Target, head decoration protein: MAEITRDINYTTENELVIGVDAKTSNVLPTTATAYKRGDVVVVDGATNVATHPETATGYHAIIAQDVSVEQATSHAASGIEIPVYVGGEFNAFECSVNGTKLDKAGRLLARAYATNAGLSLTLKLPAGIEDK

Starting nanobody, numbered sequentially: QVQLVESGGGLVQAGGSLRLSCAASGYTSSISFVGWYRQAPGKERELVAGINRSGDFTYYADSVKGRFTISRDNAKNTVYLQMNSLKPEDTAVYYCAAIKSLGISFDYWGQGTQVTVSS

In silico complex, binder last:
């Protein structure tokens, strides 16, 4: 049985990166959209362009820092990349699709997808926290 | 608007099989993910299986892995849940639910179909 002594609910503001060895990479943004730290994104293998998925499945990486619409547009035009995580352990409560935090179903799907696809990313719930 | 209609529920003996169908109508091109939830009396709703638009990702809850298979027929806008080796604990109302494109939650729900597994 997992430890039950933690009655504290961590639903509001946890660190995105849980582990100590997150792996980073760089991707190209696309225009006319923002990226938020914690967004799961699809990365095109041919162009290295990151886009927002339809749901919290199909993704390859997690956005490492906020990128405004203006910054994304400028970077796309100039070929300047933005940082993403491609490996490590991440707090599922801090993950999102296009700036919207995942609900319980979204976190379940995102976690199952990462395992099924064999990603180097692991989405976890903080210790002692139930997914409500 | 999207409508989801379940069918195929019923009474079956333990060890038996049922196939549930979820027929989608309306703006079905907006659906990105379809899932099957179940809810037994006094229990919380549980996502037991799901499938994305292309069919290349499927989800199964641990309690049904190896026994349930989800599939889709895009020409008919229908998702199927094949339930084999049924157990009394599978007894529940089963709901089809869908996530629309750019959505993160199940916004569309069917009316539910009862599955009862007798011992």
């Amino acid at each position: 049985m997992a430890e039950i002594t933690r009655d504290i609910n961590y639903t509001t503001e946890n660190e995105l990166v849980i582990g100590v060895d997150a792996k980073t990479s760089n991707v190209l943004p696309t225009t006319a959209t923002a990226y938020k730290r914690g967004d799961v994104v699809v990365v095109d293998g041919a162009t290295n362009v990151a886009t927002h998925p339809e749901t919290a499945t199909g993704y390859h990486a997690i956005i490492a820092q906020d990128v405004s619409v203006e910054q994304a547009t400028s970077h796309a035009a100039s070929g300047i990349e933005i940082p993403v995580y491609v490996g490590g352990e991440f707090n599922a409560f801090e993950c999102s699709v296009n700036g919207t935090k995942l609900d319980k179903a979204g976190r379940l799907l995102a976690r199952a997808y990462a395992t099924n696809a064999g990603l180097s990313l692991t989405l976890k719930l903080p210790a002692g926290i139930e997914d409500k | 608007q999207v409508q989801l209609v379940e069918s195929g529920g019923g009474l079956v003996q333990a060890g038996g099989s049922l196939r549930l169908s979820c027929a989608a109508s309306g703006y079905t091109s907006s659906i990105s993910f379809v899932g099957w939830y179940r809810q037994a009396p006094g229990k919380e709703r549980e996502l037991v299986a799901g499938i994305n638009r292309s069919g290349d990702f499927t989800y199964y809850a641990d309690s049904v892995k190896g026994r349930f298979t989800i599939s889709r027929d895009n020409a008919k806008n229908t998702v199927y849940l094949q339930m084999n080796s049924l157990k009394p604990e599978d007894t529940a109302v089963y709901y089809c639910a869908a996530i629309k494109s750019l959505g993160i939650s199940f916004d569309y729900w069917g009316q539910g179909t009862q599955v009862t597994v007798s011992s």

All structures and changes in binding described here were computed, not measured.

## Design 1: F33L+I104G

In the starting binder, the first baseline, Phe33 in CDR1 rested on target Leu109, and Ile104 in CDR3 lay against target Val97, Thr100 and Leu102. With F33L+I104G, the binder was predicted to underperform the baseline by far. No reliable complex emerged. Both side chains shrank, so lost packing at either site could have been responsible.

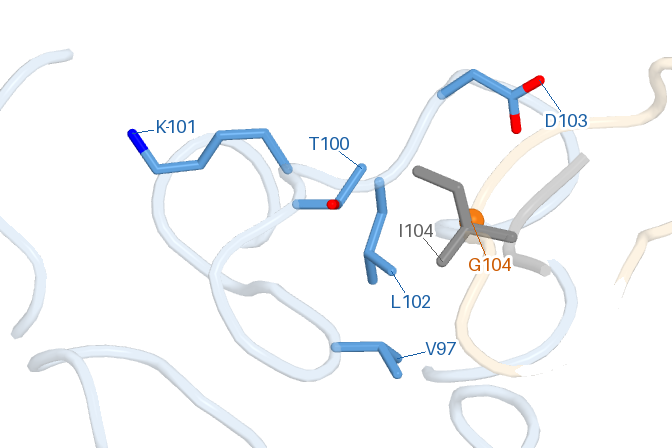
I104G, with the old side chain in gray, the new one in orange, and target Val97, Thr100 and Leu102 in blue. Only one of the repeated predictions is pictured each time, with dashes for its possible hydrogen bonds; a bond that most other predictions lack is treated as absent in the text.

## Design 2: Y59F+S105N

Binder Tyr59 in CDR2 covered the target's helical Leu108, Leu109 and Ala112, while binder Ser105 grazed target Asp103. Predicted binding of Y59F+S105N was impaired. Phe59 kept the same partners and Asn105 settled against Asp103, but binder Thr58 lost its backbone hydrogen bond to target Asn116, which may explain the decline.

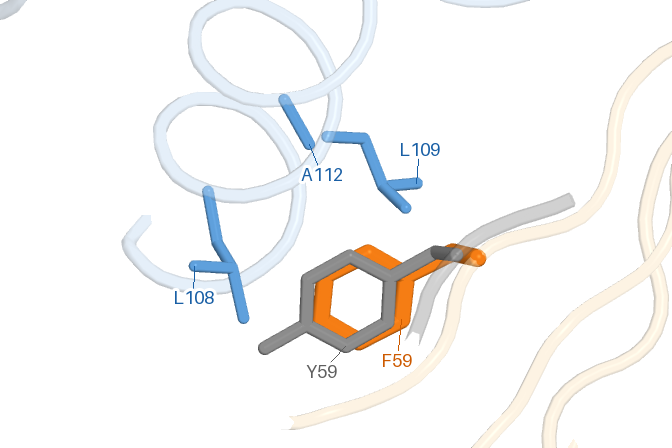
Y59F beside target Leu108, Leu109 and Ala112.

## Design 3: G103A+F106W

In CDR3, Gly103 skimmed target Glu54 and Thr55, and Phe106 sat on target Ala105. G103A+F106W was computed to be strongly affinity-reducing. The binder could not be placed with confidence; perhaps one of the larger side chains did not fit.

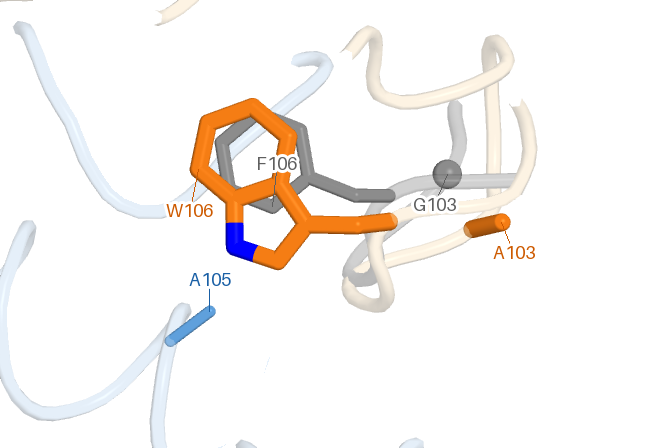
G103A+F106W with target Ala105.

## Design 4: S101W+I104P

Binder Ser101 only brushed target Glu54, while binder Ile104 met the target's Val97 loop. The S101W+I104P variant was expected to lose much of its affinity. There was no dependable structure to inspect, though proline's backbone restriction or tryptophan's bulk could have distorted CDR3.

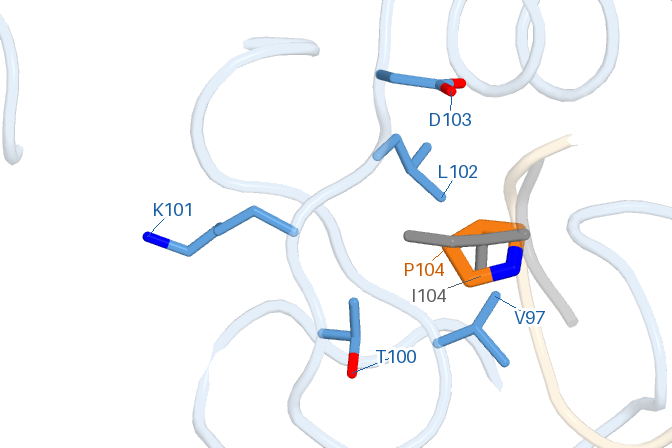
I104P near target Val97, Thr100 and Leu102.

## Design 5: F57Y+I104T

Phe57 in CDR2 nestled against target Thr57, Ala112, Tyr113 and Asn116, and binder Ile104 against the target's Val97 loop. The modelled effect of F57Y+I104T on affinity was severely detrimental. Each edit put a hydroxyl on a nonpolar contact, but without a credible complex neither could be singled out.

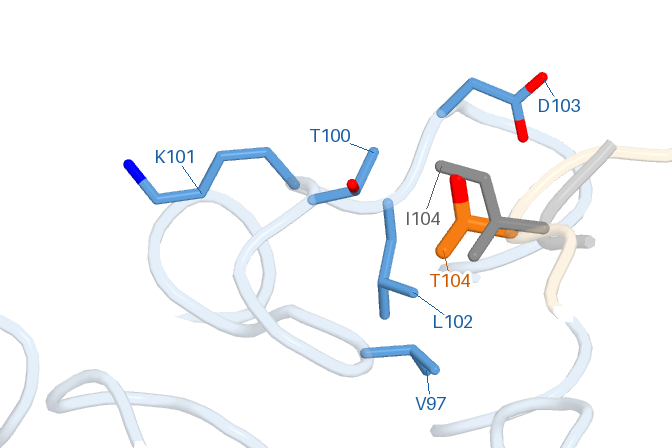
I104T alongside target Val97, Thr100 and Leu102.

## Design 6: S101R+I104Y

These edits replaced binder Ser101, at the edge of target Glu54, and binder Ile104, on the target's Val97 loop. With S101R+I104Y, the binder was predicted to bind far less tightly. Its position was uncertain, possibly because a rigid aromatic ring crowded that loop.

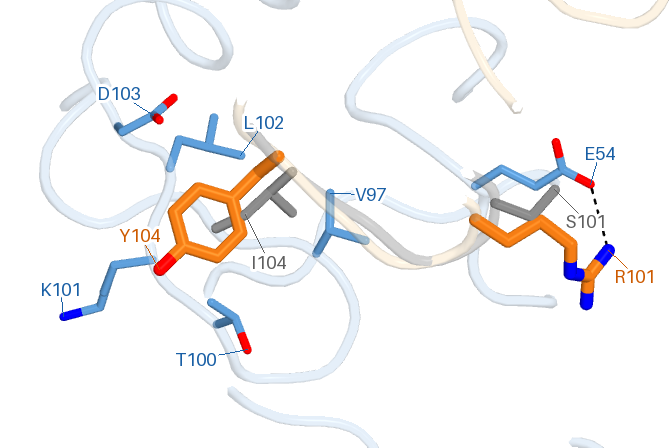
S101R+I104Y with target Glu54, Val97, Thr100 and Leu102.

## Design 7: F57W+I104Y

Binder Phe57 leaned on the target helix around Tyr113, and binder Ile104 on target Val97, Thr100 and Leu102. In the prediction, F57W+I104Y fell far short of the baseline. No trustworthy arrangement was found. A second setback with Tyr104 cast suspicion on it, although it was never tested alone.

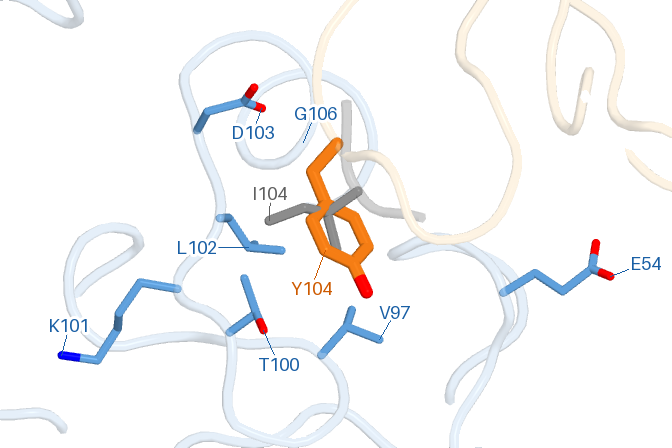
I104Y among target Glu54, Val97, Thr100 and Leu102.

## Design 8: S101R+L102G

Binder Ser101 scarcely reached target Glu54, while binder Leu102 hydrogen-bonded to it, backbone to backbone. Modelled binding of S101R+L102G was improved, and it became the baseline. Arg101 now lay against Glu54, and Gly102 kept the hydrogen bond, which needs no side chain. A positive charge near the glutamate, a more flexible backbone, or both may have helped.

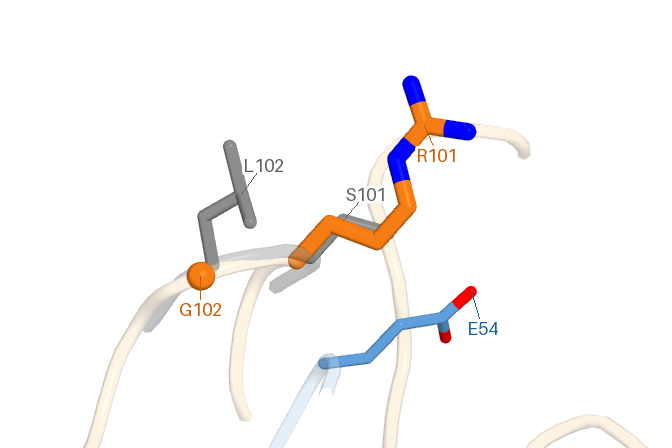
S101R+L102G beside target Glu54.

## Design 9: F57Y+G102Y

Binder Phe57 contacted target Thr57, Ala112, Tyr113 and Asn116, and binder Gly102 held the backbone of target Glu54. F57Y+G102Y was predicted to be sharply affinity-reducing. Tyr57 hydrogen-bonded to Asn116 but left Ala112, while Tyr102 kept the backbone bond and added packing against target Pro53 and Glu54. Hydrogen bonds from binder Thr58 to target Asn116 and from binder Ser105 to target Asp103 disappeared, perhaps outweighing the gains.

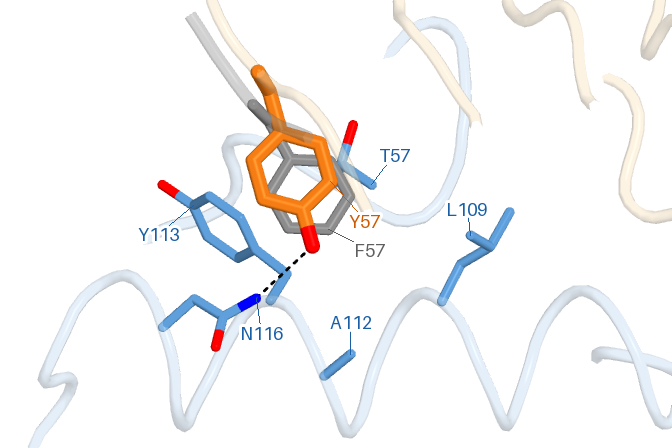
F57Y with target Thr57, Ala112, Tyr113 and Asn116.

## Design 10: S32G+G103K

Ser32 in CDR1 pressed on target Glu54, and binder Gly103 lightly touched target Glu54 and Thr55. The S32G+G103K variant was expected to gain affinity and was carried forward as the baseline. Both new residues only grazed Glu54 and Thr55, so their contacts did not explain the gain. Extra positive charge near the glutamate was one possibility.

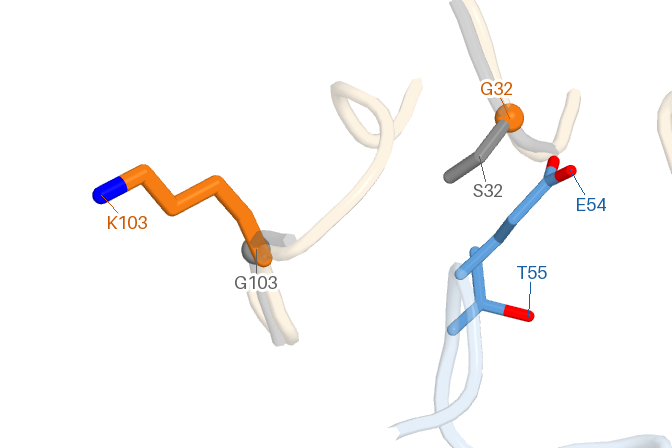
S32G+G103K near target Glu54 and Thr55.

## Design 11: F57M+R101Y

Binder Phe57 still lay against the target helix, and binder Arg101 by now formed a salt bridge with target Glu54. The computed effect of F57M+R101Y on affinity was highly detrimental. No convincing complex resulted. Losing the ring at 57 or the charge at 101 could each have been costly.

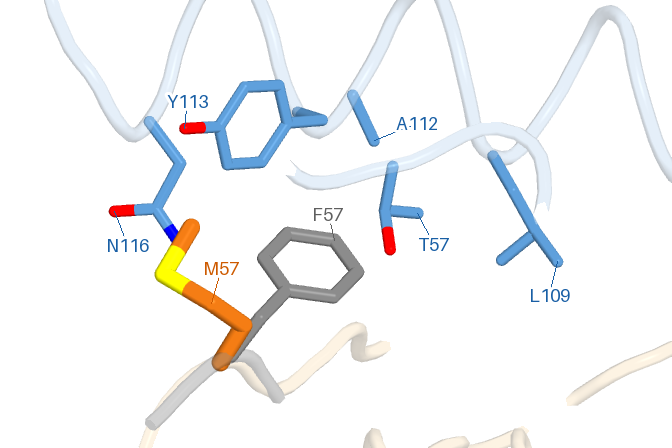
F57M, laid onto the earlier design's pose, with target Thr57, Ala112 and Tyr113.

## Design 12: F33K+F57G

Binder Phe33 covered target Leu109, and binder Phe57 met the same helix at Ala112, Tyr113 and Asn116. With F33K+F57G, the binder appeared in the model to bind much less tightly. It had no well-defined placement, plausibly because a charge and a gap had replaced two rings on a largely nonpolar surface.

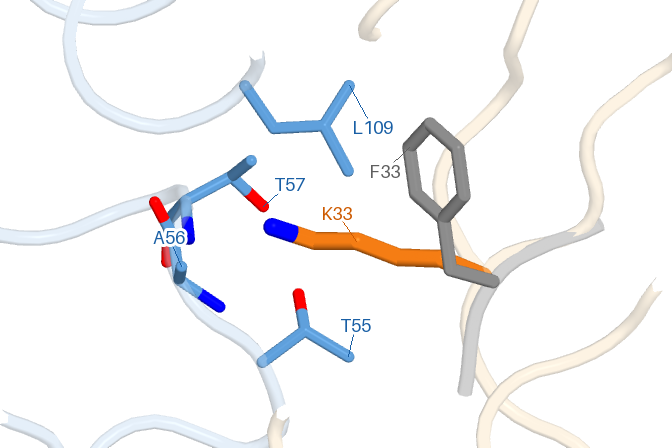
F33K, overlaid on the earlier design's pose, with target Thr55, Thr57 and Leu109.

## Design 13: R53K+F106W

Arg53 in CDR2 formed a salt bridge with target Glu54, and binder Phe106 touched target Ala105 and Leu109. R53K+F106W was predicted to underperform the baseline by a wide margin. The complex was too uncertain to read. Lysine kept the charge but has less reach than arginine, and tryptophan may have crowded the helix.

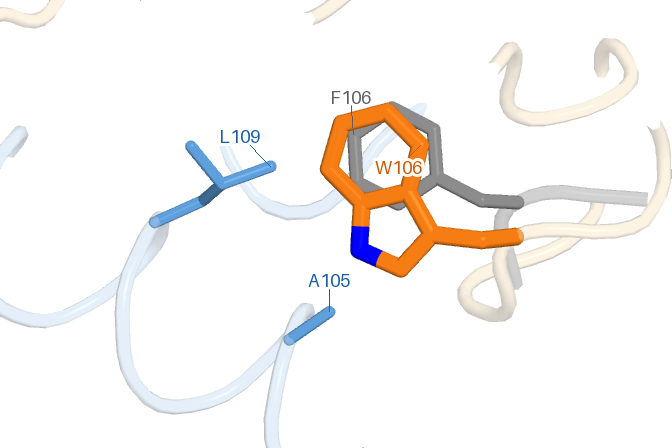
F106W beside target Ala105 and Leu109.

## Design 14: R101L+G102A

Binder Arg101 and Gly102 held target Glu54 by a salt bridge and a backbone hydrogen bond, respectively. Computed binding of R101L+G102A was greatly impaired. Leu101 still touched Glu54 and Ala102 kept the backbone bond, but the salt bridge was gone, as was the one from binder Arg53. Losing both charge pairs was the likely cause.

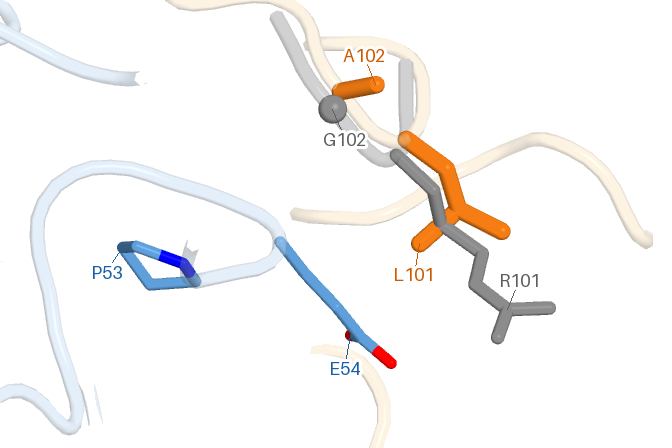
R101L+G102A with target Pro53 and Glu54.

## Design 15: T58P+Y59H

Binder Thr58 now made only glancing contact with target Asn116, while binder Tyr59 spanned target Leu108, Leu109 and Ala112. T58P+Y59H was modelled as strongly affinity-reducing. No reliable binding mode emerged. Proline may have disturbed the CDR2 backbone, or the smaller, more polar histidine may have covered the leucines poorly.

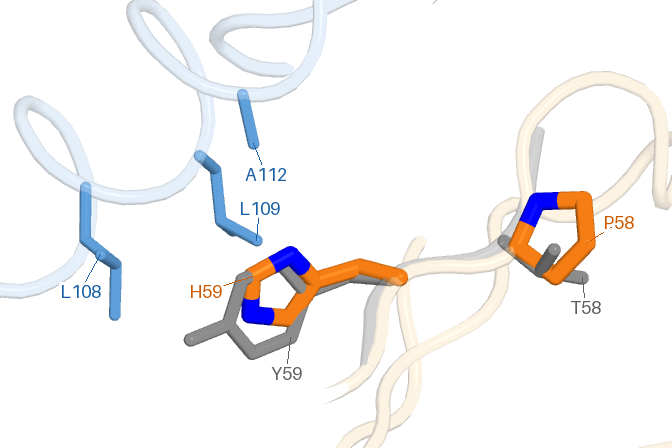
T58P+Y59H, placed on the earlier design's pose, with target Leu108, Leu109 and Ala112.

## Design 16: F33M+I104S

Binder Phe33 rested on target Leu109, and binder Ile104 on target Val97, Thr100 and Leu102. The F33M+I104S variant was predicted to gain affinity and became the baseline. Met33 stayed on Leu109, while Ser104 kept only Val97, so the contacts offered no clear explanation. Flexible methionine may have fitted better, or serine may have suited a partly exposed site. Despite the earlier setbacks, isoleucine was dispensable in this background.

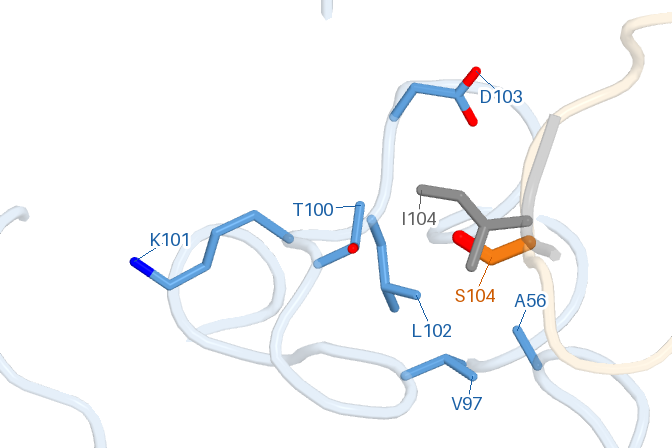
I104S near target Val97, Thr100 and Leu102.

## Design 17: I99R+G102L

In CDR3, Ile99 leaned on target Thr55 and Gly102 bonded to the backbone of target Glu54. The expected effect of I99R+G102L on affinity was severely detrimental. The binder could not be positioned reliably. Leucine had been accommodated at 102 in the starting binder, so the long, charged Arg99 was the likelier suspect.

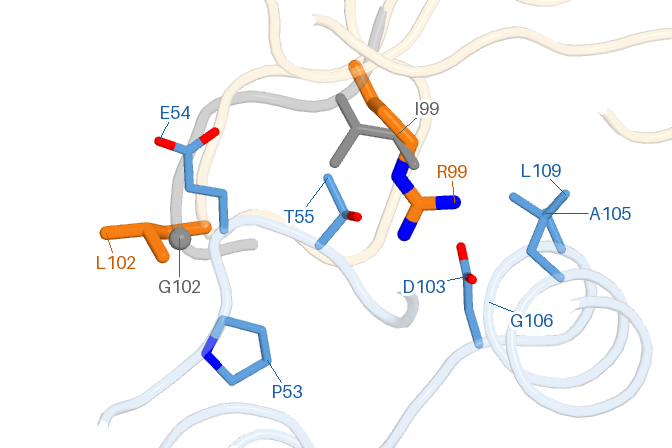
I99R+G102L with target Glu54, Thr55 and Leu109.

## Design 18: F57W+G102Y

Binder Phe57 touched target Thr57, Ala112 and Tyr113, and binder Gly102 paired with the backbone of target Glu54. With F57W+G102Y, the binder was predicted to bind far less tightly. Trp57 added target Leu109, and Tyr102 added packing against target Pro53 and Glu54. Binder Ser104 reached target Leu102, but binder Ile99 left target Thr55, and binder Ser105 traded its hydrogen bond to target Asp103 for simple contact. The extra bulk may have shifted CDR3.

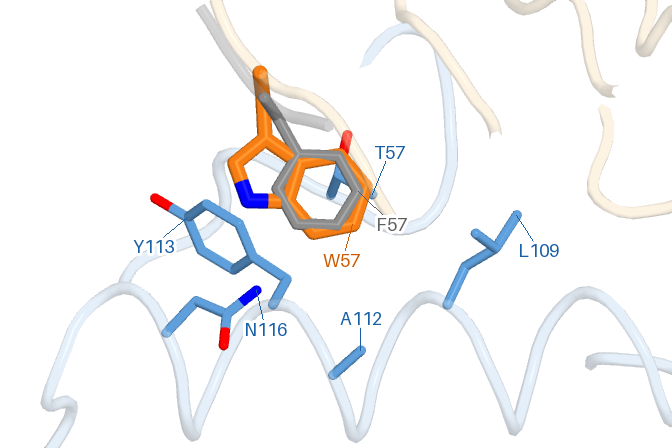
F57W beside target Thr57, Leu109, Ala112 and Tyr113.

## The final design and what the predictions favored

Design 16 was the best overall, with far better predicted binding than the start. It carried S32G+F33M+S101R+L102G+G103K+I104S.

Final sequence: QVQLVESGGGLVQAGGSLRLSCAASGYTSSIGMVGWYRQAPGKERELVAGINRSGDFTYYADSVKGRFTISRDNAKNTVYLQMNSLKPEDTAVYYCAAIKRGKSSFDYWGQGTQVTVSS

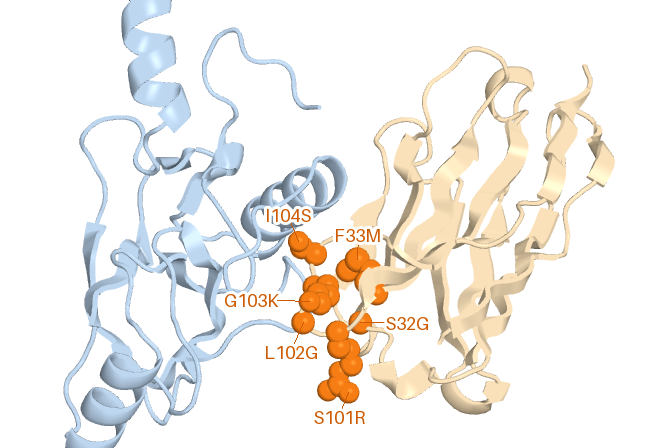
The whole final complex, with the target pale blue, the binder pale orange and side chains that differ from the start as orange spheres.

Because edits came in pairs, preferences at single positions remained inferences. Around target Glu54, the predictions favored positive charge and backbone pairing: salt bridges from binder Arg53 and Arg101, and backbone hydrogen bonds from binder Gly102 and Lys103. On the target helix from Ala105 to Tyr113, they favored nonpolar and aromatic cover from binder Met33, framework Leu47, Phe57, Tyr59 and Phe106. Binder Ile99 on target Thr55, a small Ser104 on target Val97, and the Ser105 hydroxyl bonded to target Asp103 completed the interface.

The predictions disfavored designs that replaced binder Phe57 or Tyr59, removed either bridging arginine, put a charge at 33 or 99, enlarged Gly102, or placed tryptophan at 106. At 104, serine was the only replacement found in an improved design; glycine, proline, threonine and tyrosine appeared only in poorer ones, all on the starting background. Extra packing from bulkier rings did not pay when existing hydrogen bonds were lost.